The target is a DUF5666 domain-containing protein from an Acidobacteriota bacterium.

Target sequence: MLLPAVAAAHGGMREIRGTIQKVDTDSVIVKRVDGNIEAVQLTPSTTYKVGNAAGSRRDLRAGSRVVVHFGRDGKALEIHLPPRK

Starting antibody Fv, with heavy (HC) and light (LC) chains each numbered sequentially: VH: QVQLQQSGAELVRPGTSVKVSCKASGYTFTDSYMQWIKQRPGQGLEWIGVISPDDGTTDYNANFKGKATLTADKSSSIVYMQLSSLTSDDSAVYFCARAKDWFDAIFDYWGQGTTLTVSS VL: DVVMTQTPLSLPVSLGDQASISCSSSQSSPDSDLSGLLHWYLQKPGQSPKLLIYKASNRASGVPDRFSGSGSGTYFTLKISRVEAEDLGVYFCSQAYSTKQTFGGGTKLEIK

The predicted pose of the binder on its target:
């Protein structure tokens, strides 16, 4: 799994929001609110939040709104999802 | 058609609690989220929190944790906001507002507002 | 945290004038996401706020085309091409961040 060369960004932790387009084995493809498509890399340490409750990668699904909080390695540190409907 | 009807004005003593209601109609209550916003006289808008009526999940502005409690009654399509330990700083107009997205809170419909006066 | 600064605080106009109101974000230099998170509301005297523009430039249902929103990055503008009496009130911008909403301080559009 390749990391982007810009993983060492300065100034603080990065966050994006958008809609999940596709869920892959080690990544989730997110269409950001600006329309740009971004592949988000997942790790065994990635945590998940559904509403205010702990979740898991099984909660990821295409069409869901999402907020991704990145770690310093440029991979997902925490993924926030809306409450289940 | 979408309507959010709030309960009437409240005049209360410091140190008490109050419960404001917001009745929704004209849409599927559990398909959207209900937000609450505070406006002091002549001042701006301050976000209080959000509730998912479907399962009761809430999230709060840190300034309102312990102050505001949001609940929902699916059978009546009503969201409630309880404010506790009231002080004069809680005197304001309170609005409920609907958003279709948990994160990108676009408030497309608002209640008429409930004026709360906490007398000294 | 995002701090939203609106200018001007008060905008006196004559009916039929063009009006322009600005909103800027001062905290994070948000990446390309900010225009999708920026909304405008109008609160007429004695009323609740109503959605006017969402995602920087999209008019809400029923909003006349004399209202337009524009901007990118951290700076956004709302324009009214010909002010009518029904347009008077306080205009608020807002920006979402996670579930939090931050509002600008408001701009009062009023008759000279």
């Amino acid at each position: 799994m390749l990391l982007p060369a810009v993983a060492a960004a300065h100034g603080g932790m990065r966050e994006i929001r958008g809609t999940i387009q596709k869920v892959d084995t080690d990544s989730v493809i997110v269409k950001r609110v600006d329309g740009n498509i971004e592949a988000v890399q997942l790790t065994p340490s990635t945590t998940y939040k559904v509403g205010n409750a702990a979740g898991s990668r099984r909660d990821l699904r295409a069409g869901s709104r999402v907020v991704v909080h990145f770690g310093r390695d440029g991979k997902a540190l925490e993924i926030h999802l809306p409450p289940r409907k | 058609q979408v309507q959010l009807q709030q309960s009437g004005a409240e005049l209360v003593r410091p140190g008490t609690s109050v419960k404001v209601s917001c009745k929704a109609s004209g849409y599927t209550f559990t398909d959207s989220y209900m937000q609450w916003i505070k406006q002091r006289p002549g001042q701006g808008l301050e976000w209080i929190g959000v509730i998912s009526p479907d399962d009761g999940t809430t999230d709060y502005n840190a300034n309102f944790k312990g102050k505001a409690t949001l609940t929902a009654d699916k059978s009546s399509s009503i969201v409630y906001m309880q404010l506790s330990s009231l002080t004069s700083d809680d005197s304001a107009v309170y609005f409920c507002a609907r958003a279709k997205d948990w994160f990108d809170a676009i408030f497309d419909y608002w209640g008429q507002g409930t004026t709360l006066t906490v007398s000294s | 945290d995002v701090v939203m600064t609106q200018t001007p605080l008060s905008l006196p106009v004559s009916l039929g004038d063009q009006a322009s109101i600005s909103c800027s974000s001062s905290q994070s230099s948000p990446d390309s996401d900010l225009s999708g998170l920026l909304h405008w509301y109008l609160q007429k005297p004695g009323q609740s706020p109503k959605l006017l523009i969402y995602k920087a430039s999209n008019r809400a249902s029923g909003v006349p085309d004399r209202f337009s929103g524009s901007g990118s990055g951290t700076y956004f503008t709302l324009k009214i091409s010909r002010v009518e009496a029904e347009d008077l009130g306080v205009y608020f911008c807002s920006q979402a961040y996670s579930t939090k909403q931050t509002f600008g301080g408001g701009t009062k559009l009023e008759i000279k």

Every structure and binding outcome here is computed, and none has been measured.

## Step 1: HC Ser52 and LC Ser32

HC Ser52 rests against target Pro83, while LC Ser32 has no stable contact. Should we expect threonine in place of HC Ser52 and alanine in place of LC Ser32 to change binding?

Yes, predicted binding is far worse, and the starting design remains the incumbent. No reliable complex emerges. Threonine's extra methyl may crowd Pro83, but either edit could be responsible.

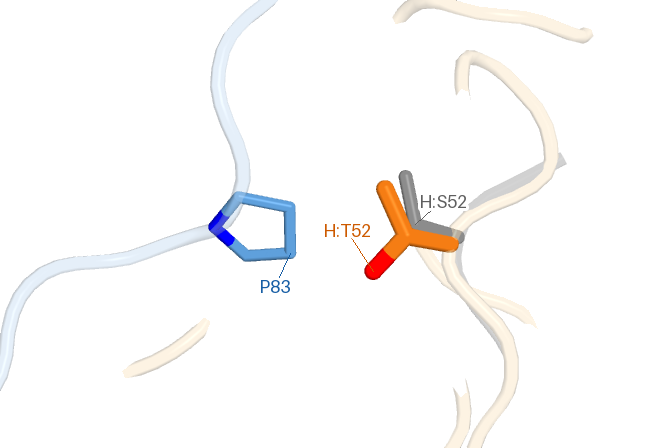
Threonine in place of HC Ser52 near target Pro83, overlaid on the earlier pose, with the old side chain gray, the new one orange and the target blue. These views use one predicted model apiece and draw its polar contacts as dashes; the discussion ignores those that don't recur across predictions.

## Step 2: LC Ser32 and Ser98

LC Ser32 makes no lasting contact, and LC Ser98 grazes target Arg17 and His80. Do glutamate in place of Ser32 and aspartate in place of Ser98 improve predicted binding?

Yes, it improves, and both edits are kept. Glu32 lies against target Ile16. Asp98 hydrogen-bonds to target His69 and His80 and makes a backbone hydrogen bond with Glu15, despite their like charges. LC Asp31 gains a backbone hydrogen bond with target Arg32. Acids plausibly suit this arginine- and histidine-rich surface.

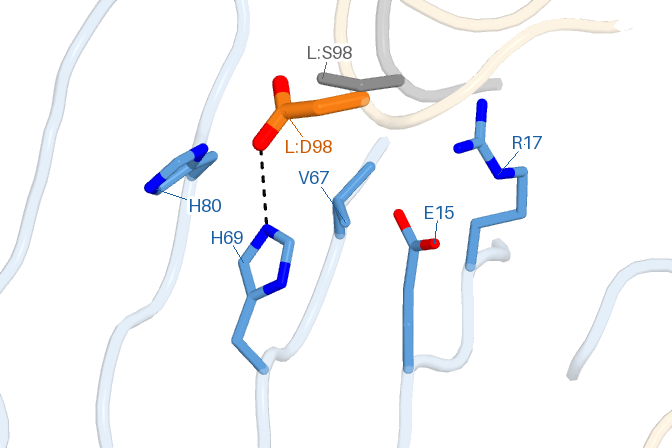
Aspartate in place of LC Ser98, with target Glu15, Arg17, Val67, His69 and His80.

## Step 3: LC Glu32 and Leu37

LC Glu32 touches target Ile16, and LC Leu37 touches Arg17. With methionine in place of Glu32 and histidine in place of Leu37, should the binder improve?

No, expect a steep decline, so the incumbent stays. The variant cannot be placed reliably on the target. Losing an acid near arginines could hurt, as could making a hydrophobic contact polar.

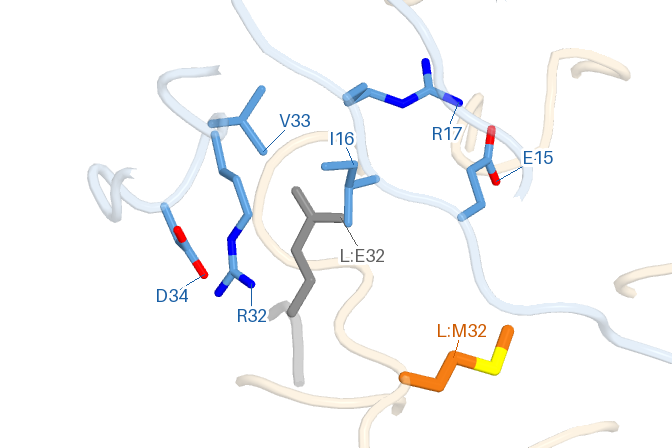
Methionine in place of LC Glu32, overlaid on the earlier pose, with target Ile16, Arg17 and Arg32.

## Step 4: HC Asp31

HC Asp31 brushes target Lys85. With proline in place of Asp31, is the variant predicted to bind less or more avidly?

Less avidly, and the edit is dropped. Pro31 has no stable contact, and Lys85 loses both its backbone hydrogen bond with HC Thr30 and its packing with HC Tyr33. Proline's rigid ring probably reshapes the loop.

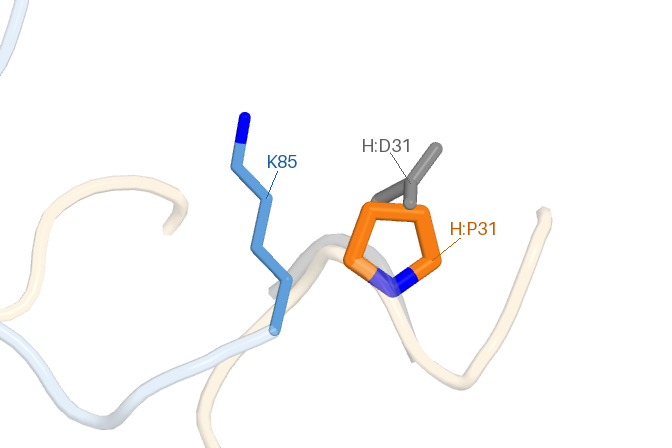
Proline in place of HC Asp31, with target Lys85.

## Step 5: HC Ser32 and Asp101

HC Ser32 skims target Lys85, while HC Asp101 packs against Arg65 in a salt bridge. Will the target be bound less tightly with arginine in place of Ser32 and serine in place of Asp101?

Yes, far less tightly in the prediction, and neither edit is kept. No dependable binding arrangement appears. Serine cannot form the salt bridge, and arginine may repel Lys85, so either could contribute.

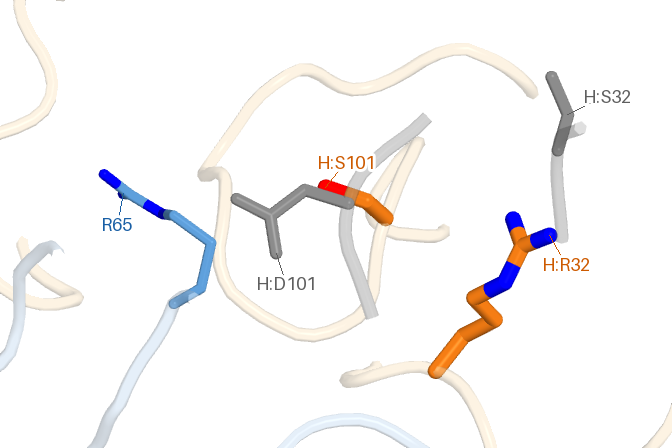
Serine in place of HC Asp101 and arginine in place of HC Ser32, with target Arg65.

## Step 6: HC Ser32 and LC Pro30

HC Ser32 only skims target Lys85, and LC Pro30 has no lasting contact. Do tyrosine in place of HC Ser32 and phenylalanine in place of LC Pro30 gain or lose affinity?

The pair gains predicted affinity and enters the incumbent. Phe30 packs against target Pro4, while Tyr32 finds no stable partner. The new aromatic contact may help, though the edits' shares cannot be separated.

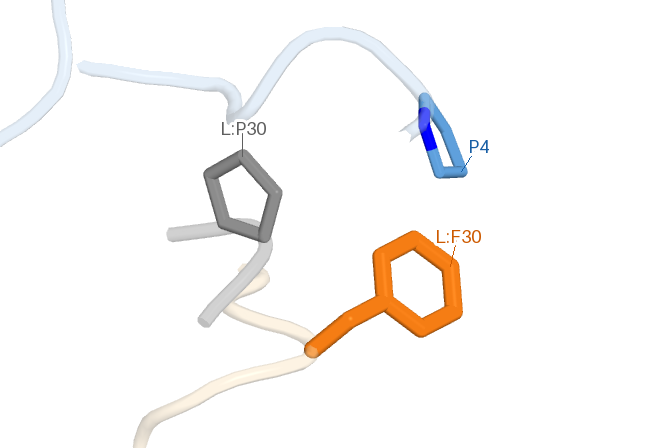
Phenylalanine in place of LC Pro30, with target Pro4.

## Step 7: LC Ser29 and Asp31

LC Ser29 has no stable contact. LC Asp31 forms salt bridges with target Arg14 and Arg32 and a backbone hydrogen bond with Arg32, though it lies near acidic Glu38. Should valine in place of Ser29 and glutamine in place of Asp31 leave binding intact?

No, predicted binding worsens, and the incumbent stands. Val29 grazes Arg14, and Gln31 holds nothing steadily. LC Phe30 picks up target Glu15, but LC Glu32 leaves Arg32 and LC Asp33 loses its backbone hydrogen bond with target Asp34. Losing the salt bridges probably loosens the loop.

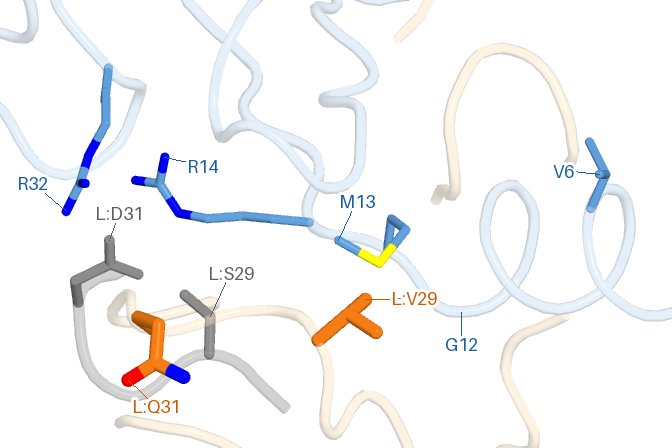
Glutamine in place of LC Asp31 and valine in place of LC Ser29, with target Met13, Arg14 and Arg32.

## Step 8: LC Ala56

LC Ala56, in CDR-L2, makes no lasting contact with the target. Does glycine in place of Ala56 improve on the incumbent?

Yes, modelled binding improves, and the edit is carried forward. Gly56 has no stable contact either, but LC Phe30 now packs against target Met13 and Arg14, and LC Glu32 against Asp34. The effect seems indirect, perhaps letting neighboring CDR-L1 settle closer.

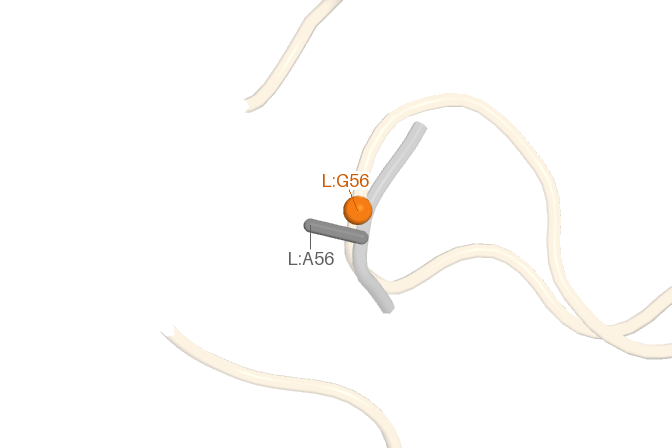
Glycine in place of LC Ala56, with no target residue near enough to draw.

## Step 9: HC Phe103 and LC Thr99

HC Phe103 nestles among target Arg65, Val66, Val67, His80, Leu81 and Pro82, while LC Thr99 brushes His80. If we introduce glycine in place of HC Phe103 and proline in place of LC Thr99, should we expect improvement?

No, a large decline is expected, and both edits are discarded. No credible complex is found. Removing the ring probably leaves a largely hydrophobic patch uncovered, although proline may also distort CDR-L3.

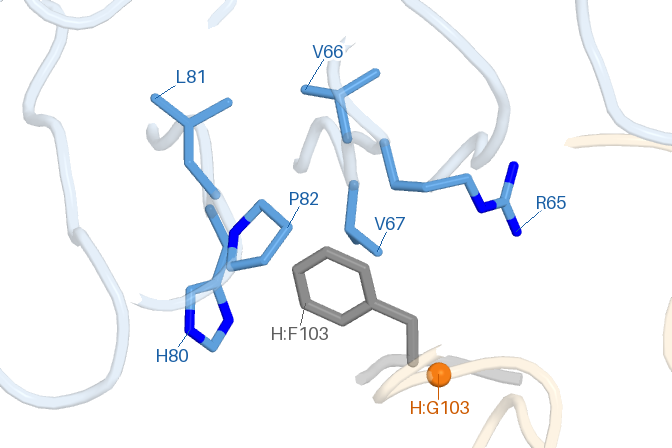
Glycine in place of HC Phe103, overlaid on the earlier pose, with target Arg65, Val66, Val67, His80, Leu81 and Pro82.

## Step 10: LC Asp33 and Tyr97

LC Asp33 makes a backbone hydrogen bond with target Asp34, and LC Tyr97 packs against and hydrogen-bonds to Glu15. With glutamate in place of Asp33 and asparagine in place of Tyr97, is binding more or less avid?

It is predicted to be less avid, so the incumbent holds. Glu33 merely rests against Asp34, and Asn97 hydrogen-bonds to target Arg17. LC Gln27 loses its hydrogen bond to Arg17, HC Thr30 its bond with Lys85, and HC Trp102 its contact with Gly51. These scattered losses suggest a shifted fit, attributable to neither edit alone.

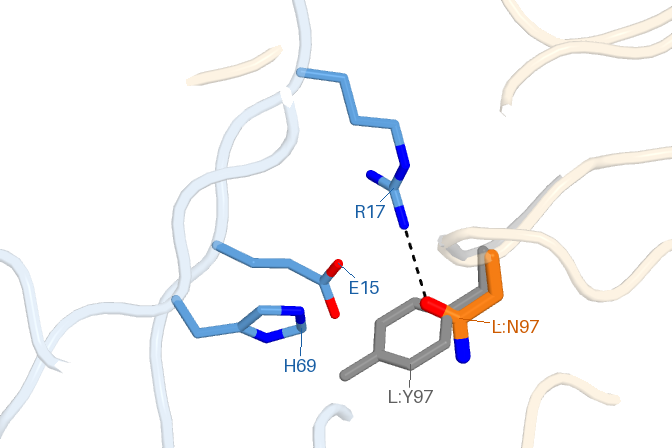
Asparagine in place of LC Tyr97, with target Glu15, Arg17 and His69.

## Step 11: LC Gly36 and Leu37

LC Gly36 grazes target Val33, and LC Leu37 lies against Arg17 and Val33. Will arginine in place of Gly36 and isoleucine in place of Leu37 weaken binding?

No, computed binding is tighter, and both edits are adopted. Arg36 packs against target Val33 and Asp34, and Ile37 keeps leucine's partners. LC Tyr97 gains target His69, and LC Asp98 regains its backbone hydrogen bond with Glu15, while the HC Thr30 bond with Lys85 and the LC Glu32 contact with Asp34 disappear. Arginine may help by filling space beside an acid, though no salt bridge is seen.

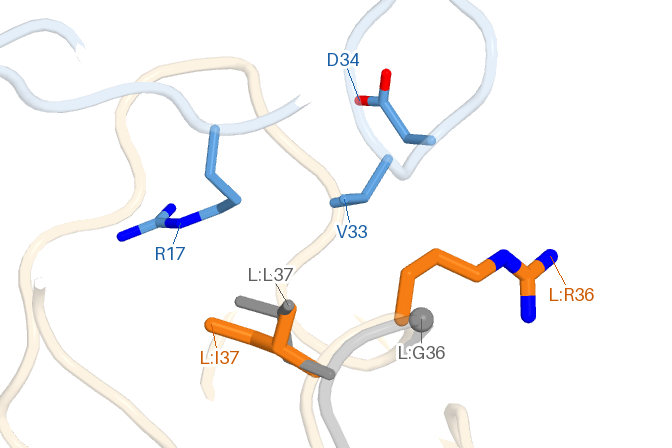
Isoleucine in place of LC Leu37 and arginine in place of LC Gly36, with target Arg17, Val33 and Asp34.

## Step 12: LC Tyr97

LC Tyr97 now packs against target Glu15 and His69. Does serine in place of Tyr97 gain or lose affinity?

Neither: predicted affinity is about the same, and the incumbent keeps tyrosine. Ser97 hydrogen-bonds to Glu15, and LC Asp98 no longer sits close to that like charge. These changes may offset the lost packing, so the ring appears dispensable.

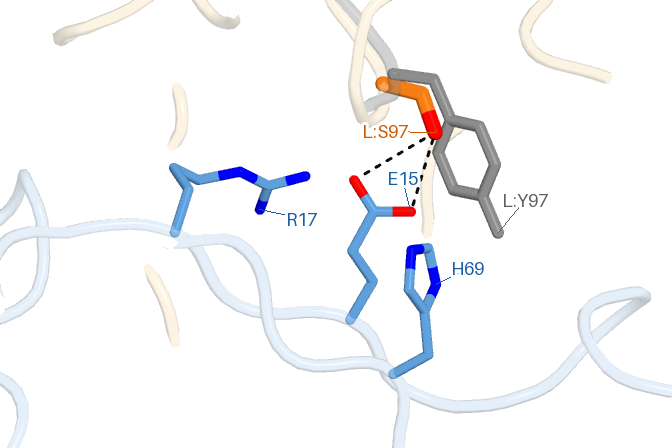
Serine in place of LC Tyr97, with target Glu15, Arg17 and His69.

## Step 13: HC Asp101 and LC Ala96

HC Asp101 forms a salt bridge with target Arg65, and LC Ala96 lightly touches Arg17. Should threonine in place of HC Asp101 and methionine in place of LC Ala96 change binding?

Yes, the prediction is much worse, and the incumbent remains. No trustworthy arrangement emerges. The salt bridge is removed again, but as in step 5, a second edit clouds the cause.

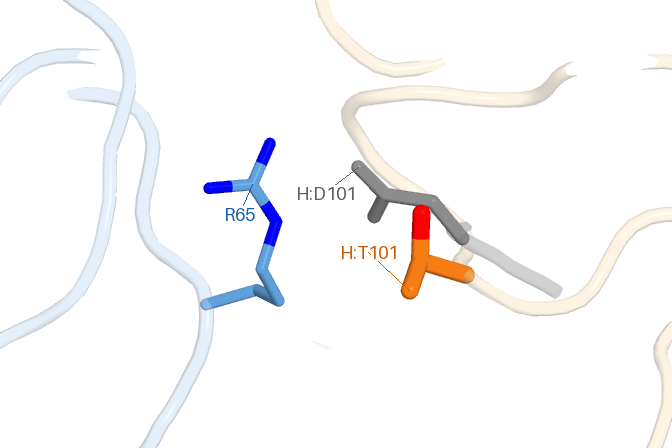
Threonine in place of HC Asp101, overlaid on the earlier pose, with target Arg65.

## Step 14: HC Lys100

HC Lys100, in CDR-H3, has no stable target contact. Does leucine in place of Lys100 improve binding?

No, predicted binding is on a par, and lysine stays. Leu100 also finds no partner, which probably explains why trading charge for hydrophobicity matters little.

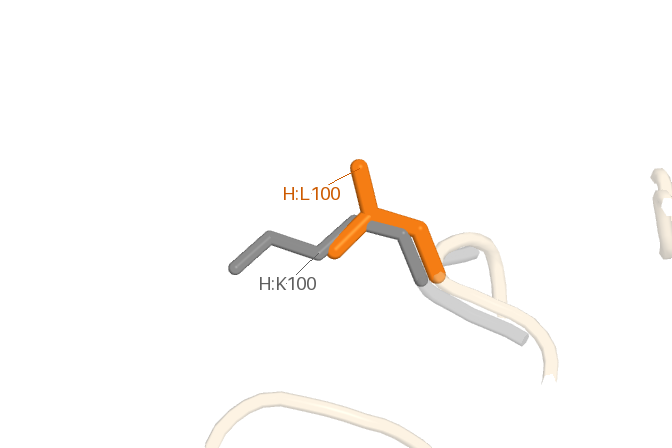
Leucine in place of HC Lys100, with no target residue near enough to draw.

## Step 15: LC Ala96

LC Ala96 lightly touches target Arg17. With methionine in place of Ala96 as the only edit, should the binder improve?

No, expect a large decline, and the edit is rejected. Met96 has no stable target contact, while HC Asp31, Tyr33 and Asp54 gain contacts with target Lys85. The contacts do not explain the drop, though methionine's bulk may disturb nearby loops. This edit could account for step 13 without any cost from changing HC Asp101.

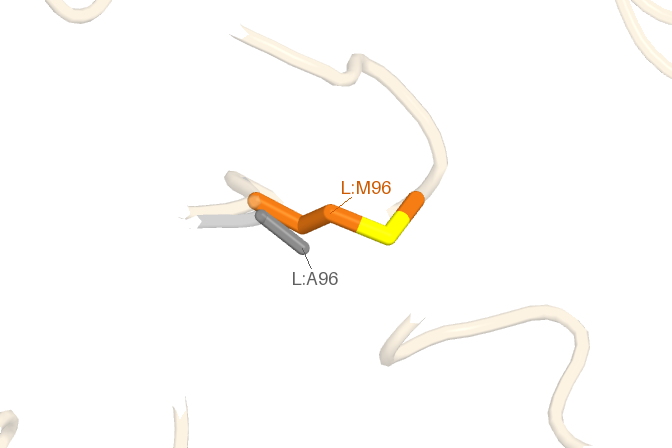
Methionine in place of LC Ala96, with no target residue near enough to draw.

## What this target wants

The best design comes from step 11 and is predicted to bind far better than the start, with a confidently modelled interface. It carries HC Tyr32 and LC Phe30, Glu32, Arg36, Ile37, Gly56 and Asp98.

Final sequence: VH: QVQLQQSGAELVRPGTSVKVSCKASGYTFTDYYMQWIKQRPGQGLEWIGVISPDDGTTDYNANFKGKATLTADKSSSIVYMQLSSLTSDDSAVYFCARAKDWFDAIFDYWGQGTTLTVSS VL: DVVMTQTPLSLPVSLGDQASISCSSSQSSFDEDLSRILHWYLQKPGQSPKLLIYKGSNRASGVPDRFSGSGSGTYFTLKISRVEAEDLGVYFCSQAYDTKQTFGGGTKLEIK

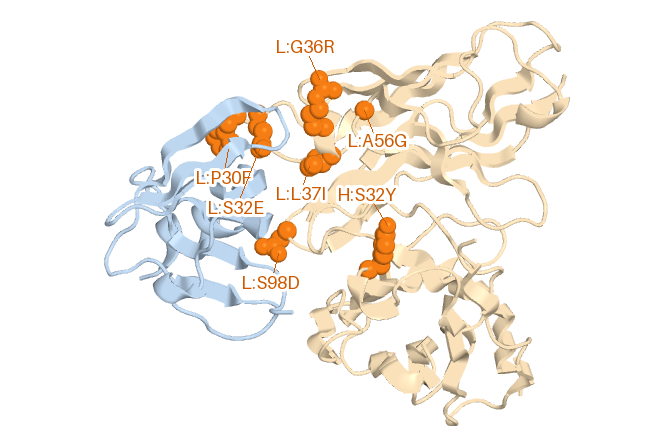
The final complex, with the target pale blue, the binder pale orange and side chains that differ from the start as orange spheres.

On the heavy chain, the predictions favor aromatic Phe103 on the target patch around Val66, Val67 and Leu81, and Trp102 against Pro82 and Pro83. HC Tyr33, Ser52 and Thr57 also cover Pro83, and Thr58 makes a backbone hydrogen bond with target Asn52. An acid at HC position 101 seems to suit target Arg65, although it is never tested alone.

On the light chain, they favor acids facing basic residues: Asp31 at target Arg14 and Arg32, Glu32 at Arg17, and Asp98 at His69 and His80. LC Phe30 adds packing against Arg14, while long Arg36 and aliphatic Ile37 cover target Val33. Glycine is preferred to alanine at LC position 56, whereas LC position 97 tolerates serine and HC position 100 tolerates leucine.

The predictions argue most directly against proline at HC position 31 and methionine at LC position 96. With less certainty, because those edits come in pairs, they also discourage removing the HC Phe103 ring, enlarging HC Ser52 or neutralizing the acids that face the target's arginines.